# An antibody Fv against an Amycolatopsis CdiI immunity protein

The target is a CdiI immunity protein domain-containing protein from Amycolatopsis: MEDYQRYKLGYFREALTRLTWPAERQQAWLREIGIPYAADELAMEFDDFYADLGRSTGLGEATPALAELDGVLDRMSGEVNAHLWDAEALVTEPDWQRVRDLATAALGVLPDHGR

The starting Fv, numbered sequentially along each chain: VH: EVQLEESGPELVRPGTSVKISCKASGYTFTRFYIGWVKQRPGHGFEWIGDIHPFFGDTTNNEKFRGKAILTADTSSSTAYMQLSSLTSEDSAVYFCARLYTSTSPFPYWGQGTSVTVSS VL: DIVLTQAAFSNPVTLGASASISCRSSKSFPAGSRKSNLYWYLQKPGQSPQLLIYQIRYRYSGAPDRFSGSGSGTDFTLRISRVEAEDVGVYYCAQVYEKIRTFGGGTKLEIK

Backbone model:
Amino acid sequence: MEDYQRYKLGYFREALTRLTWPAERQQAWLREIGIPYAADELAMEFDDFYADLGRSTGLGEATPALAELDGVLDRMSGEVNAHLWDAEALVTEPDWQRVRDLATAALGVLPDHGR
Amino acid sequence: EVQLEESGPELVRPGTSVKISCKASGYTFTRFYIGWVKQRPGHGFEWIGDIHPFFGDTTNNEKFRGKAILTADTSSSTAYMQLSSLTSEDSAVYFCARLYTSTSPFPYWGQGTSVTVSS
Amino acid sequence: DIVLTQAAFSNPVTLGASASISCRSSKSFPAGSRKSNLYWYLQKPGQSPQLLIYQIRYRYSGAPDRFSGSGSGTDFTLRISRVEAEDVGVYYCAQVYEKIRTFGGGTKLEIK
Repeated sequence: MEDYQRYKLGYFREALTRLTWPAERQQAWLREIGIPYAADELAMEFDDFYADLGRSTGLGEATPALAELDGVLDRMSGEVNAHLWDAEALVTEPDWQRVRDLATAALGVLPDHGR
Repeated sequence: EVQLEESGPELVRPGTSVKISCKASGYTFTRFYIGWVKQRPGHGFEWIGDIHPFFGDTTNNEKFRGKAILTADTSSSTAYMQLSSLTSEDSAVYFCARLYTSTSPFPYWGQGTSVTVSS
Repeated sequence: DIVLTQAAFSNPVTLGASASISCRSSKSFPAGSRKSNLYWYLQKPGQSPQLLIYQIRYRYSGAPDRFSGSGSGTDFTLRISRVEAEDVGVYYCAQVYEKIRTFGGGTKLEIK
């Protein structure tokens, strides 16, 4: 159980790290995973681990920053904002810089389990 | 090159079980989900479930509750699906597929495993 | 469950002409959603399915550029410009919502 949560937090840390990357690196990652044109994959990866960890008490001091990051991604969603999810938007849209900033802040305070 | 190689065809009797394997290569097995899909002739596709091979977590179609059990073995980079209490309705081709997140598409598919349940 | 409805056959098309394949969903799918996705697959005779389109509109890198996807709300369309003989097969729309996946019944492309 403690190992399960520790490894989940490690995978989540990797997902957050990808959200901090410069746009070009994010685009290269989308090509590497075989889904090159949808920035959605970065947010959906965050969601896969955030939902699991959010049901536990394991996020500690990172909780406010992660809730804000989740809120920003949620406000970027929807049909009127579809243009924000093209991989080119990673380069051009200031919303993605806010995502990077929030992900960086959350990483800085994310709990350390057994470092 | 990403490859998913499924086990060979199965001819089995009603009421038995079968276990289908899906051996992955060309990528980091523990970083991607494996999904399973059933195709019957004339019926299109039914999604069975997805598994995260490192954590063992699954998301399952309720229609396959008690029918299909998904597992994975990280040491052999192989995902498995066991079908139990087989009936003629389980006769189908079964595909494994790779997905990055629980909401991602399937860009890579196995070749399919034919299961025939006959008396 | 979310139902995706497709006609079993397309309108027959001559080689080189355009074809359209429709998919209607029982649930609305907005673009850019983190909890949902809508895809198109082609299964050629005797083959595994291949991904053509994801997130309604993005062409998968292995798909020919004559394929395009569009739609909003509950109505989605796969368009094939300059249909070729190799495009013969069954086209499936598929969706995920909150991790649960369903497929349309498939539309067989018919060539005159």

Every structure and outcome we discuss is a computed prediction, and none comes from an experiment.

## The light-chain edge

We begin with VL A31→Q, in CDR-L1, where the alanine rests against target A82. Predicted binding is unchanged. The glutamine lies against target E79 and hydrogen-bonds to it through its own backbone, apparently an even trade. The starting sequence remains our working design.

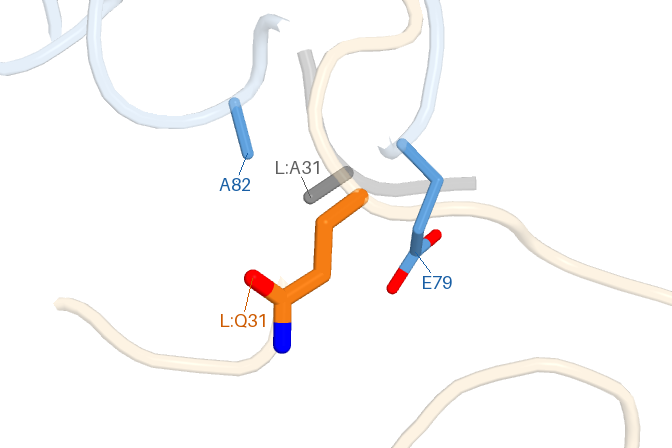
VL A31→Q near target E79 and A82, with the old side chain gray, the new one orange and target residues blue. Only one of the repeated predictions is pictured each time, with dashes for its possible hydrogen bonds; the text counts only contacts that most of the models share.

Next is VL R57→G, in CDR-L2. The arginine forms a salt bridge with target D86 and a hydrogen bond to the backbone of target A82. Its removal is predicted to be harmless. Glycine makes no lasting contact, and VL Y58 also loses a hydrogen bond to D86. Perhaps water satisfies these polar groups just as well.

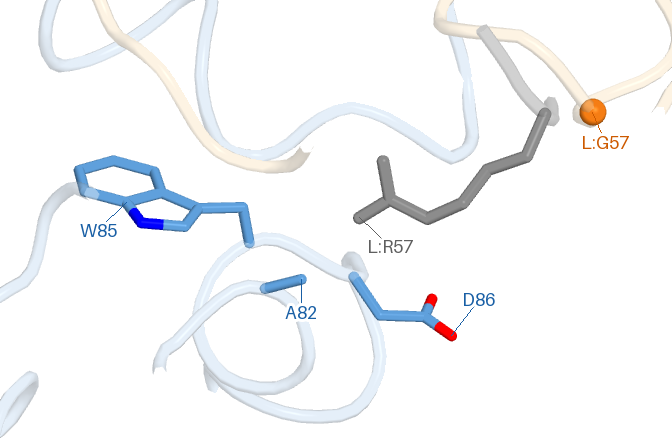
VL R57→G with target A82, W85 and D86.

VL G32→L adds a side chain in CDR-L1, where the glycine only grazes target D40, S77, G78 and W85. Computed binding holds level. Leucine reaches target A82, but that small nonpolar contact seems to be worth little.

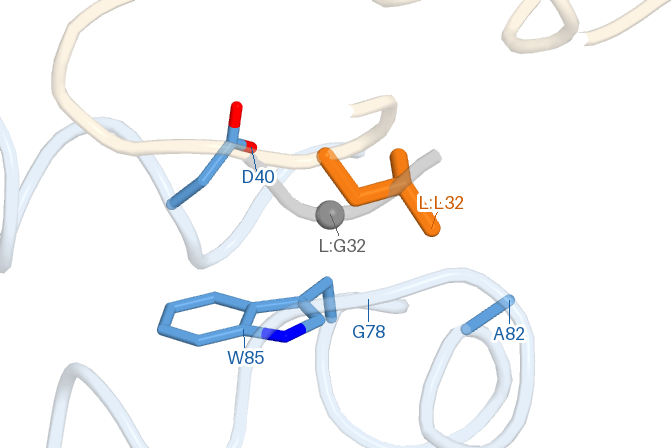
VL G32→L with target D40, G78, A82 and W85.

## The heavy-chain loops

In CDR-H1 we try VH R31→K. The arginine lies against target Y11, hydrogen-bonds to it and pairs with target E14. The variant scores alongside the working design. Lysine gives up the hydrogen bond but keeps the packing and the salt bridge, so a long, positive side chain appears sufficient.

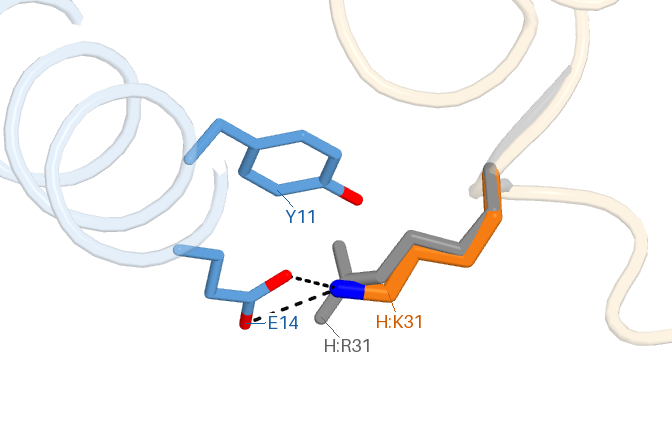
VH R31→K with target Y11 and E14.

Now consider VH Y100→W, in CDR-H3. This tyrosine hydrogen-bonds to target R18, W29 and E45, and nestles against W29, I33 and E45. Predicted binding is reduced, so the tyrosine stays. Tryptophan touches all of those residues but makes none of the hydrogen bonds, and farther away VL R34 loses its salt bridge to target D74. The likely lesson is that this site wants a hydroxyl, able to both donate and accept hydrogen bonds, along with the ring.

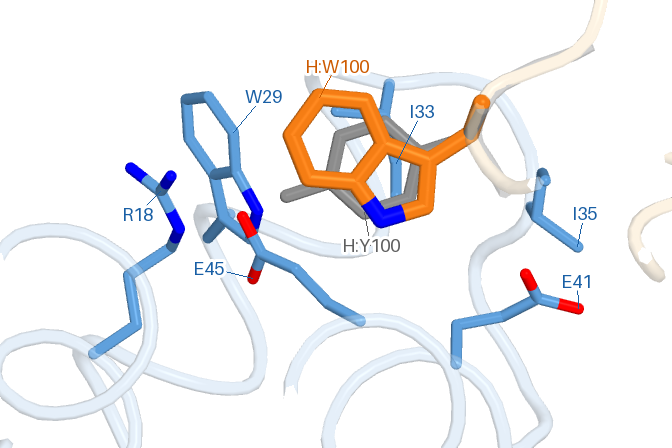
VH Y100→W with target R18, W29, I33, I35, E41 and E45.

VH F54→I alters a CDR-H2 ring that sits against target Y7 and Y11. Computed binding goes down, and we keep the phenylalanine. Isoleucine merely brushes Y11, and VH H52 loses its contact there too, although VH F55 picks up target F49. A short, branched side chain probably cannot cover these tyrosines as a flat ring does.

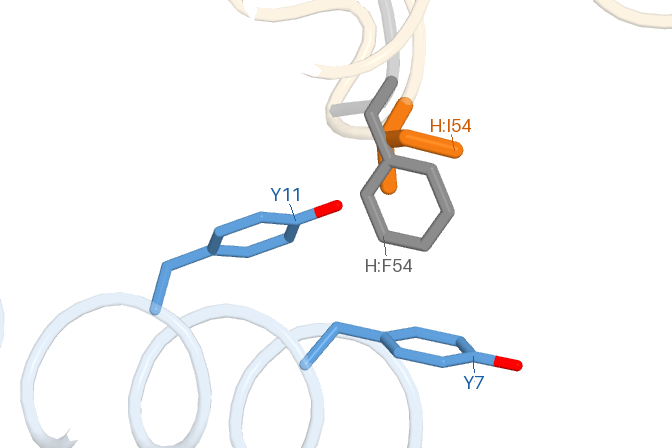
VH F54→I with target Y7 and Y11.

## CDR-L1 and CDR-L2

VL G32→N puts a polar side chain at the glycine that skims target D40, S77, G78 and W85. There is no change in predicted binding. Asparagine touches target A82 and makes a backbone-to-backbone hydrogen bond with target G78, while VL R34 loses its bridge to target D74. Taken with the leucine variant, this suggests a tolerant position.

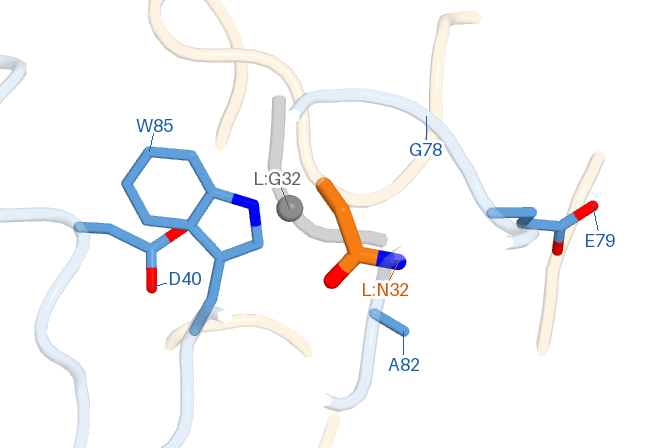
VL G32→N with target D40, G78, E79, A82 and W85.

With VL R59→E we reverse the charge of a CDR-L2 residue that has only a glancing contact with target Y37. The replacement is predicted to be harmless. Glutamate stays just as peripheral, presumably too far out for its charge to matter.

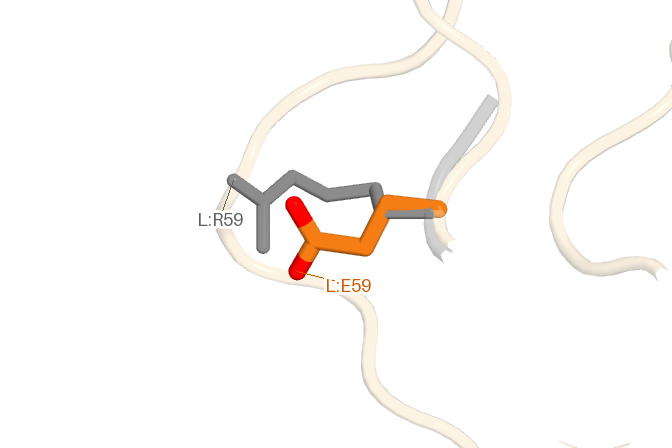
VL R59→E, with no target residue close enough to draw.

Next door is VL Y58→W. The tyrosine lies against target Y37, A38 and D86, and hydrogen-bonds to the backbone and side chain of D86. Predicted binding is again unchanged. Tryptophan keeps the packing without those bonds. Elsewhere, VL Y54 gains a hydrogen bond to the backbone of target I35, VL S61 meets target P36, and VL R34 lets go of target D74. Either these shifts balance, or the ring matters more here than the hydroxyl.

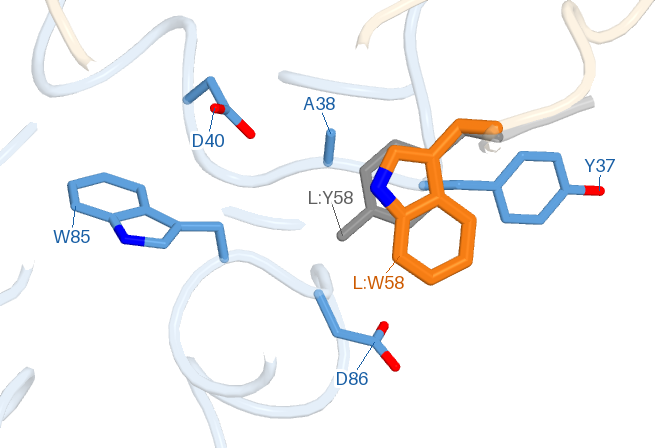
VL Y58→W with target Y37, A38, D40, W85 and D86.

## CDR-H3 and CDR-H2

VH Y100→E takes us back to the tyrosine set among target R18, W29, I33 and E45. This variant scores far below the working design and is dropped. Glutamate touches target I33 and E41 but makes none of the tyrosine's hydrogen bonds. VH F32 loses target I33 and VH T101 loses target M44, while VL Y60 and S61 find new contacts around target G34. Tryptophan at least supplied a ring; glutamate removes that too and brings negative charge near target E41 and E45, which plausibly explains the larger loss.

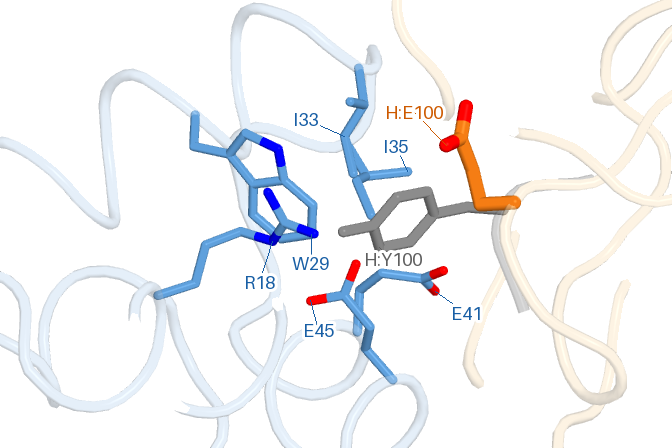
VH Y100→E with target R18, W29, I33, I35, E41 and E45.

VH H52→L replaces a CDR-H2 histidine that leans on target Y11. The change is predicted to be harmful, so histidine remains. Leucine still touches Y11 and adds target F49, but look at its neighbours: VH F54 and F55 both lose Y11, and F55 gives up target K8 while reaching target D3. The histidine seems to help hold these rings in position.

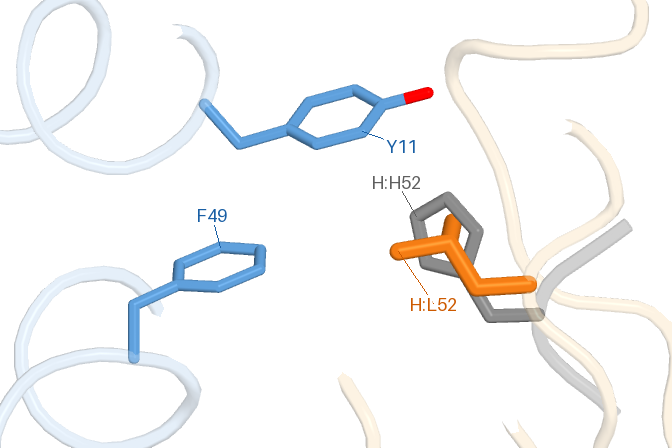
VH H52→L with target Y11 and F49.

We move to VH P107→N, in CDR-H3, where the proline has no persistent contact with the target. Predicted binding is improved, and this variant becomes the working design. Asparagine hydrogen-bonds to the backbone of target I33. Its amide offers a donor that proline lacks, which is the likely benefit, though removing proline may also relax the loop.

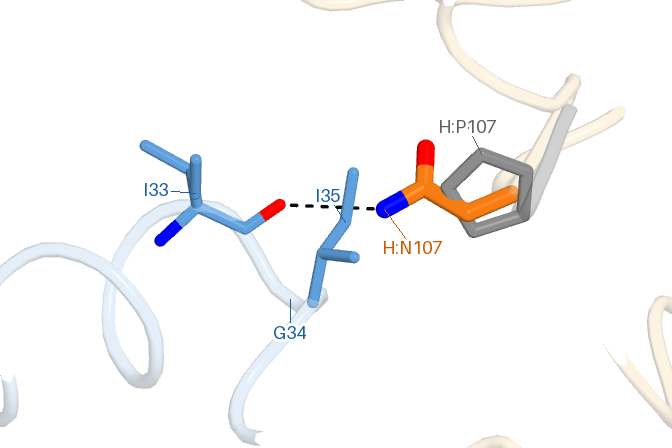
VH P107→N with target I33, G34 and I35.

## Around target E41 and M44

On that background we try VH T101→N. This CDR-H3 threonine fits against target M44 and E45. Computed binding goes down, and threonine is retained. Asparagine keeps M44 and gains a hydrogen bond to target E41, but it loses E45, and VH Y100 loses its bond to target W29. The compact, branched threonine may simply fit this helix surface better.

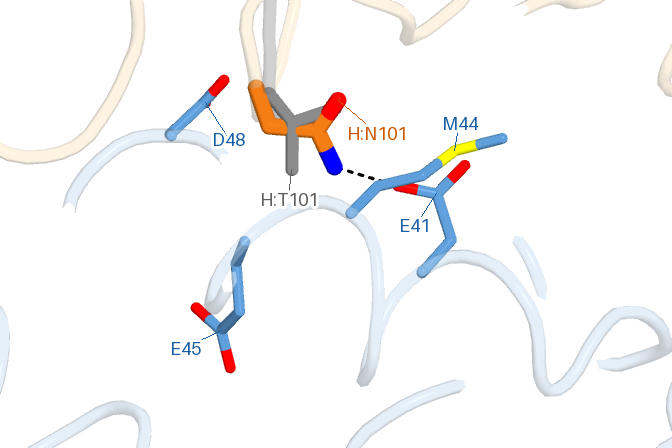
VH T101→N with target E41, M44, E45 and D48.

VL S36→I changes a CDR-L1 serine at the fringe of target M44. Predicted binding stays where it was. Isoleucine finds no stable partner, so its greasy surface apparently goes unused. VH T103 slips off M44 and VL A31 off target E79, at no evident cost.

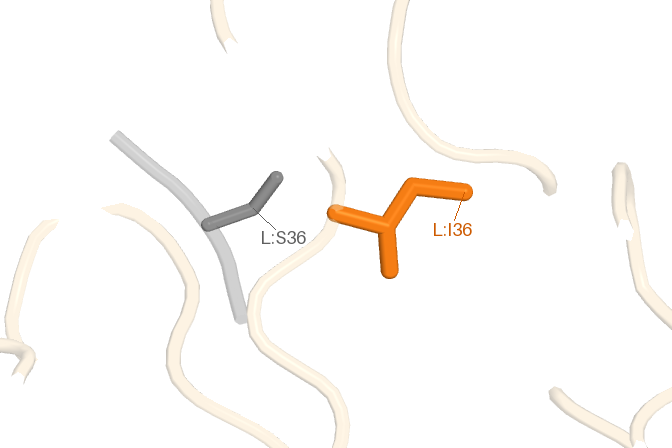
VL S36→I, with the old binder laid onto the new pose and no target residue close enough to draw.

Beside it, VL N37→D adds a charge where asparagine lightly brushes target E41 and M44. The variant scores level with the working design. Aspartate makes no sustained contact, which may spare it repulsion from E41. Nearby, VL G32 gains a backbone hydrogen bond with target G78, and VL A31 loses its packing with target E79.

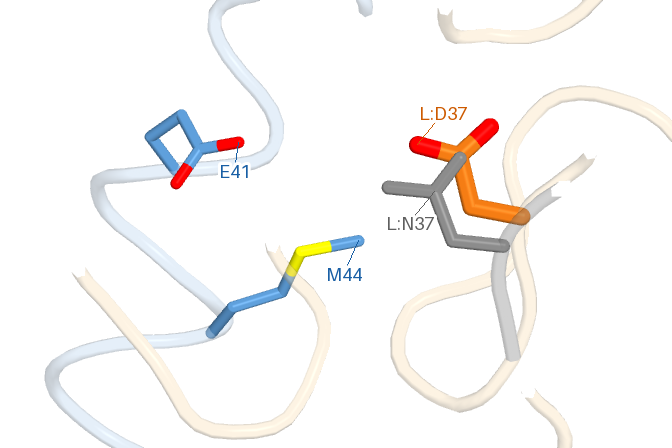
VL N37→D with target E41 and M44.

VH S104→G removes a CDR-H3 hydroxyl that hydrogen-bonds to target E41. Computed binding goes up, and we carry the glycine forward together with VH N107. Glycine hardly meets target E41 or M44, but VH T101 now presses against E41 and takes over the hydrogen bond. Some contacts go: VH Y100's bond to target W29, VH T103's contact with M44, and VL R34's packing against target D47. A reasonable reading is that glycine gives the loop the room or flexibility to seat T101 more closely.

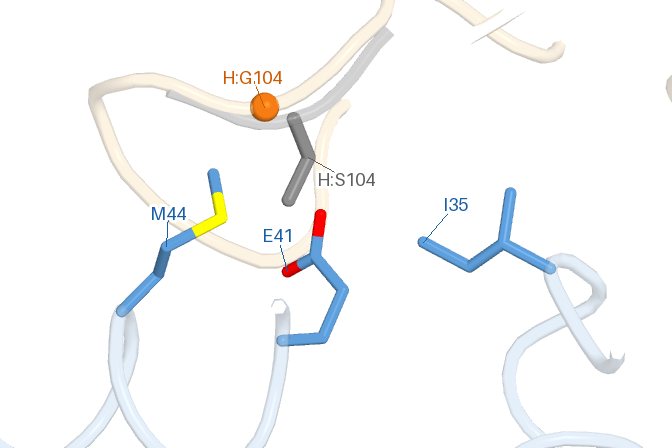
VH S104→G with target I35, E41 and M44.

## Beside target E79

We return to CDR-L1 with VL A31→L. In the current working design, the alanine lies against target E79, and their backbones share a hydrogen bond. Predicted binding is unchanged, so alanine stays. Leucine preserves those contacts and reaches target A82, which VL R57 now also rests against. As with glutamine, extra side chain at this edge seems to buy little.

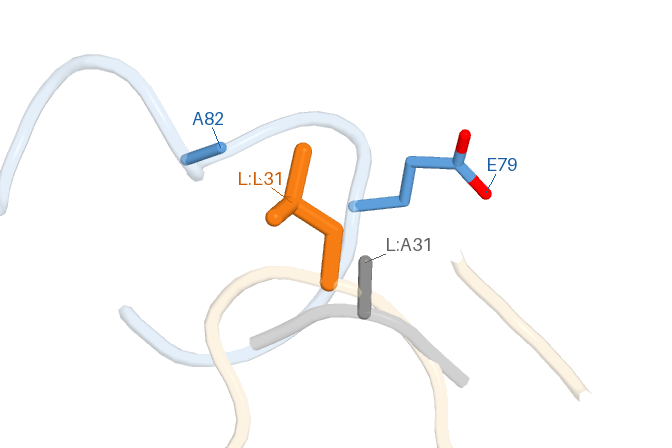
VL A31→L with target E79 and A82.

## The complex as a whole

The best design carries VH P107→N and VH S104→G, with VL unaltered. Its predicted binding is improved over the start, and its interface is modelled with confidence.

Its sequence: VH: EVQLEESGPELVRPGTSVKISCKASGYTFTRFYIGWVKQRPGHGFEWIGDIHPFFGDTTNNEKFRGKAILTADTSSSTAYMQLSSLTSEDSAVYFCARLYTSTGPFNYWGQGTSVTVSS VL: DIVLTQAAFSNPVTLGASASISCRSSKSFPAGSRKSNLYWYLQKPGQSPQLLIYQIRYRYSGAPDRFSGSGSGTDFTLRISRVEAEDVGVYYCAQVYEKIRTFGGGTKLEIK

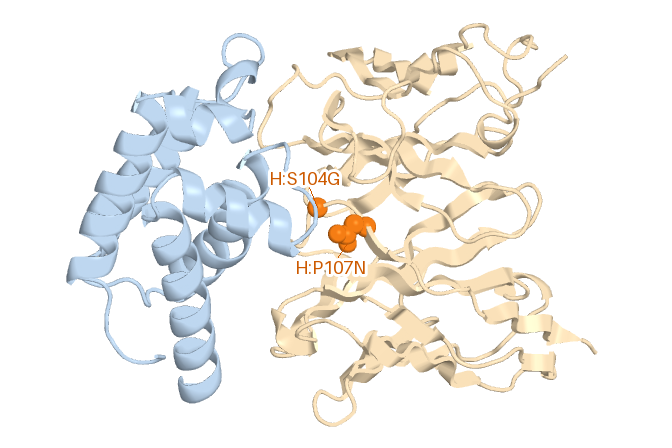
The final complex, with the target pale blue, the binder pale orange and side chains that differ from the start as orange spheres.

So what does this target want? The predictions favor a tyrosine at VH 100, with its ring against target W29 and I33 and its hydroxyl serving target R18 and E45. They favor an aromatic cluster over target Y7 and Y11, with phenylalanine at VH 54 and histidine at VH 52 beside VH F55. At VH 31, either arginine or lysine can pair with target E14.

Elsewhere in CDR-H3, they favor threonine at VH 101 against target E41, M44 and E45, glycine at VH 104, and asparagine at VH 107 to meet the backbone of target I33. VH Y33 and S102 hydrogen-bond to target D48, and VL R34 bridges to target D47, D70 and D74, though no variant tests those residues directly.

The light-chain positions we varied tolerate changes in size or charge without any predicted gain. What the predictions disfavor is an aliphatic side chain at VH 52 or 54, asparagine at VH 101, tryptophan at VH 100 and, above all, glutamate in place of that tyrosine.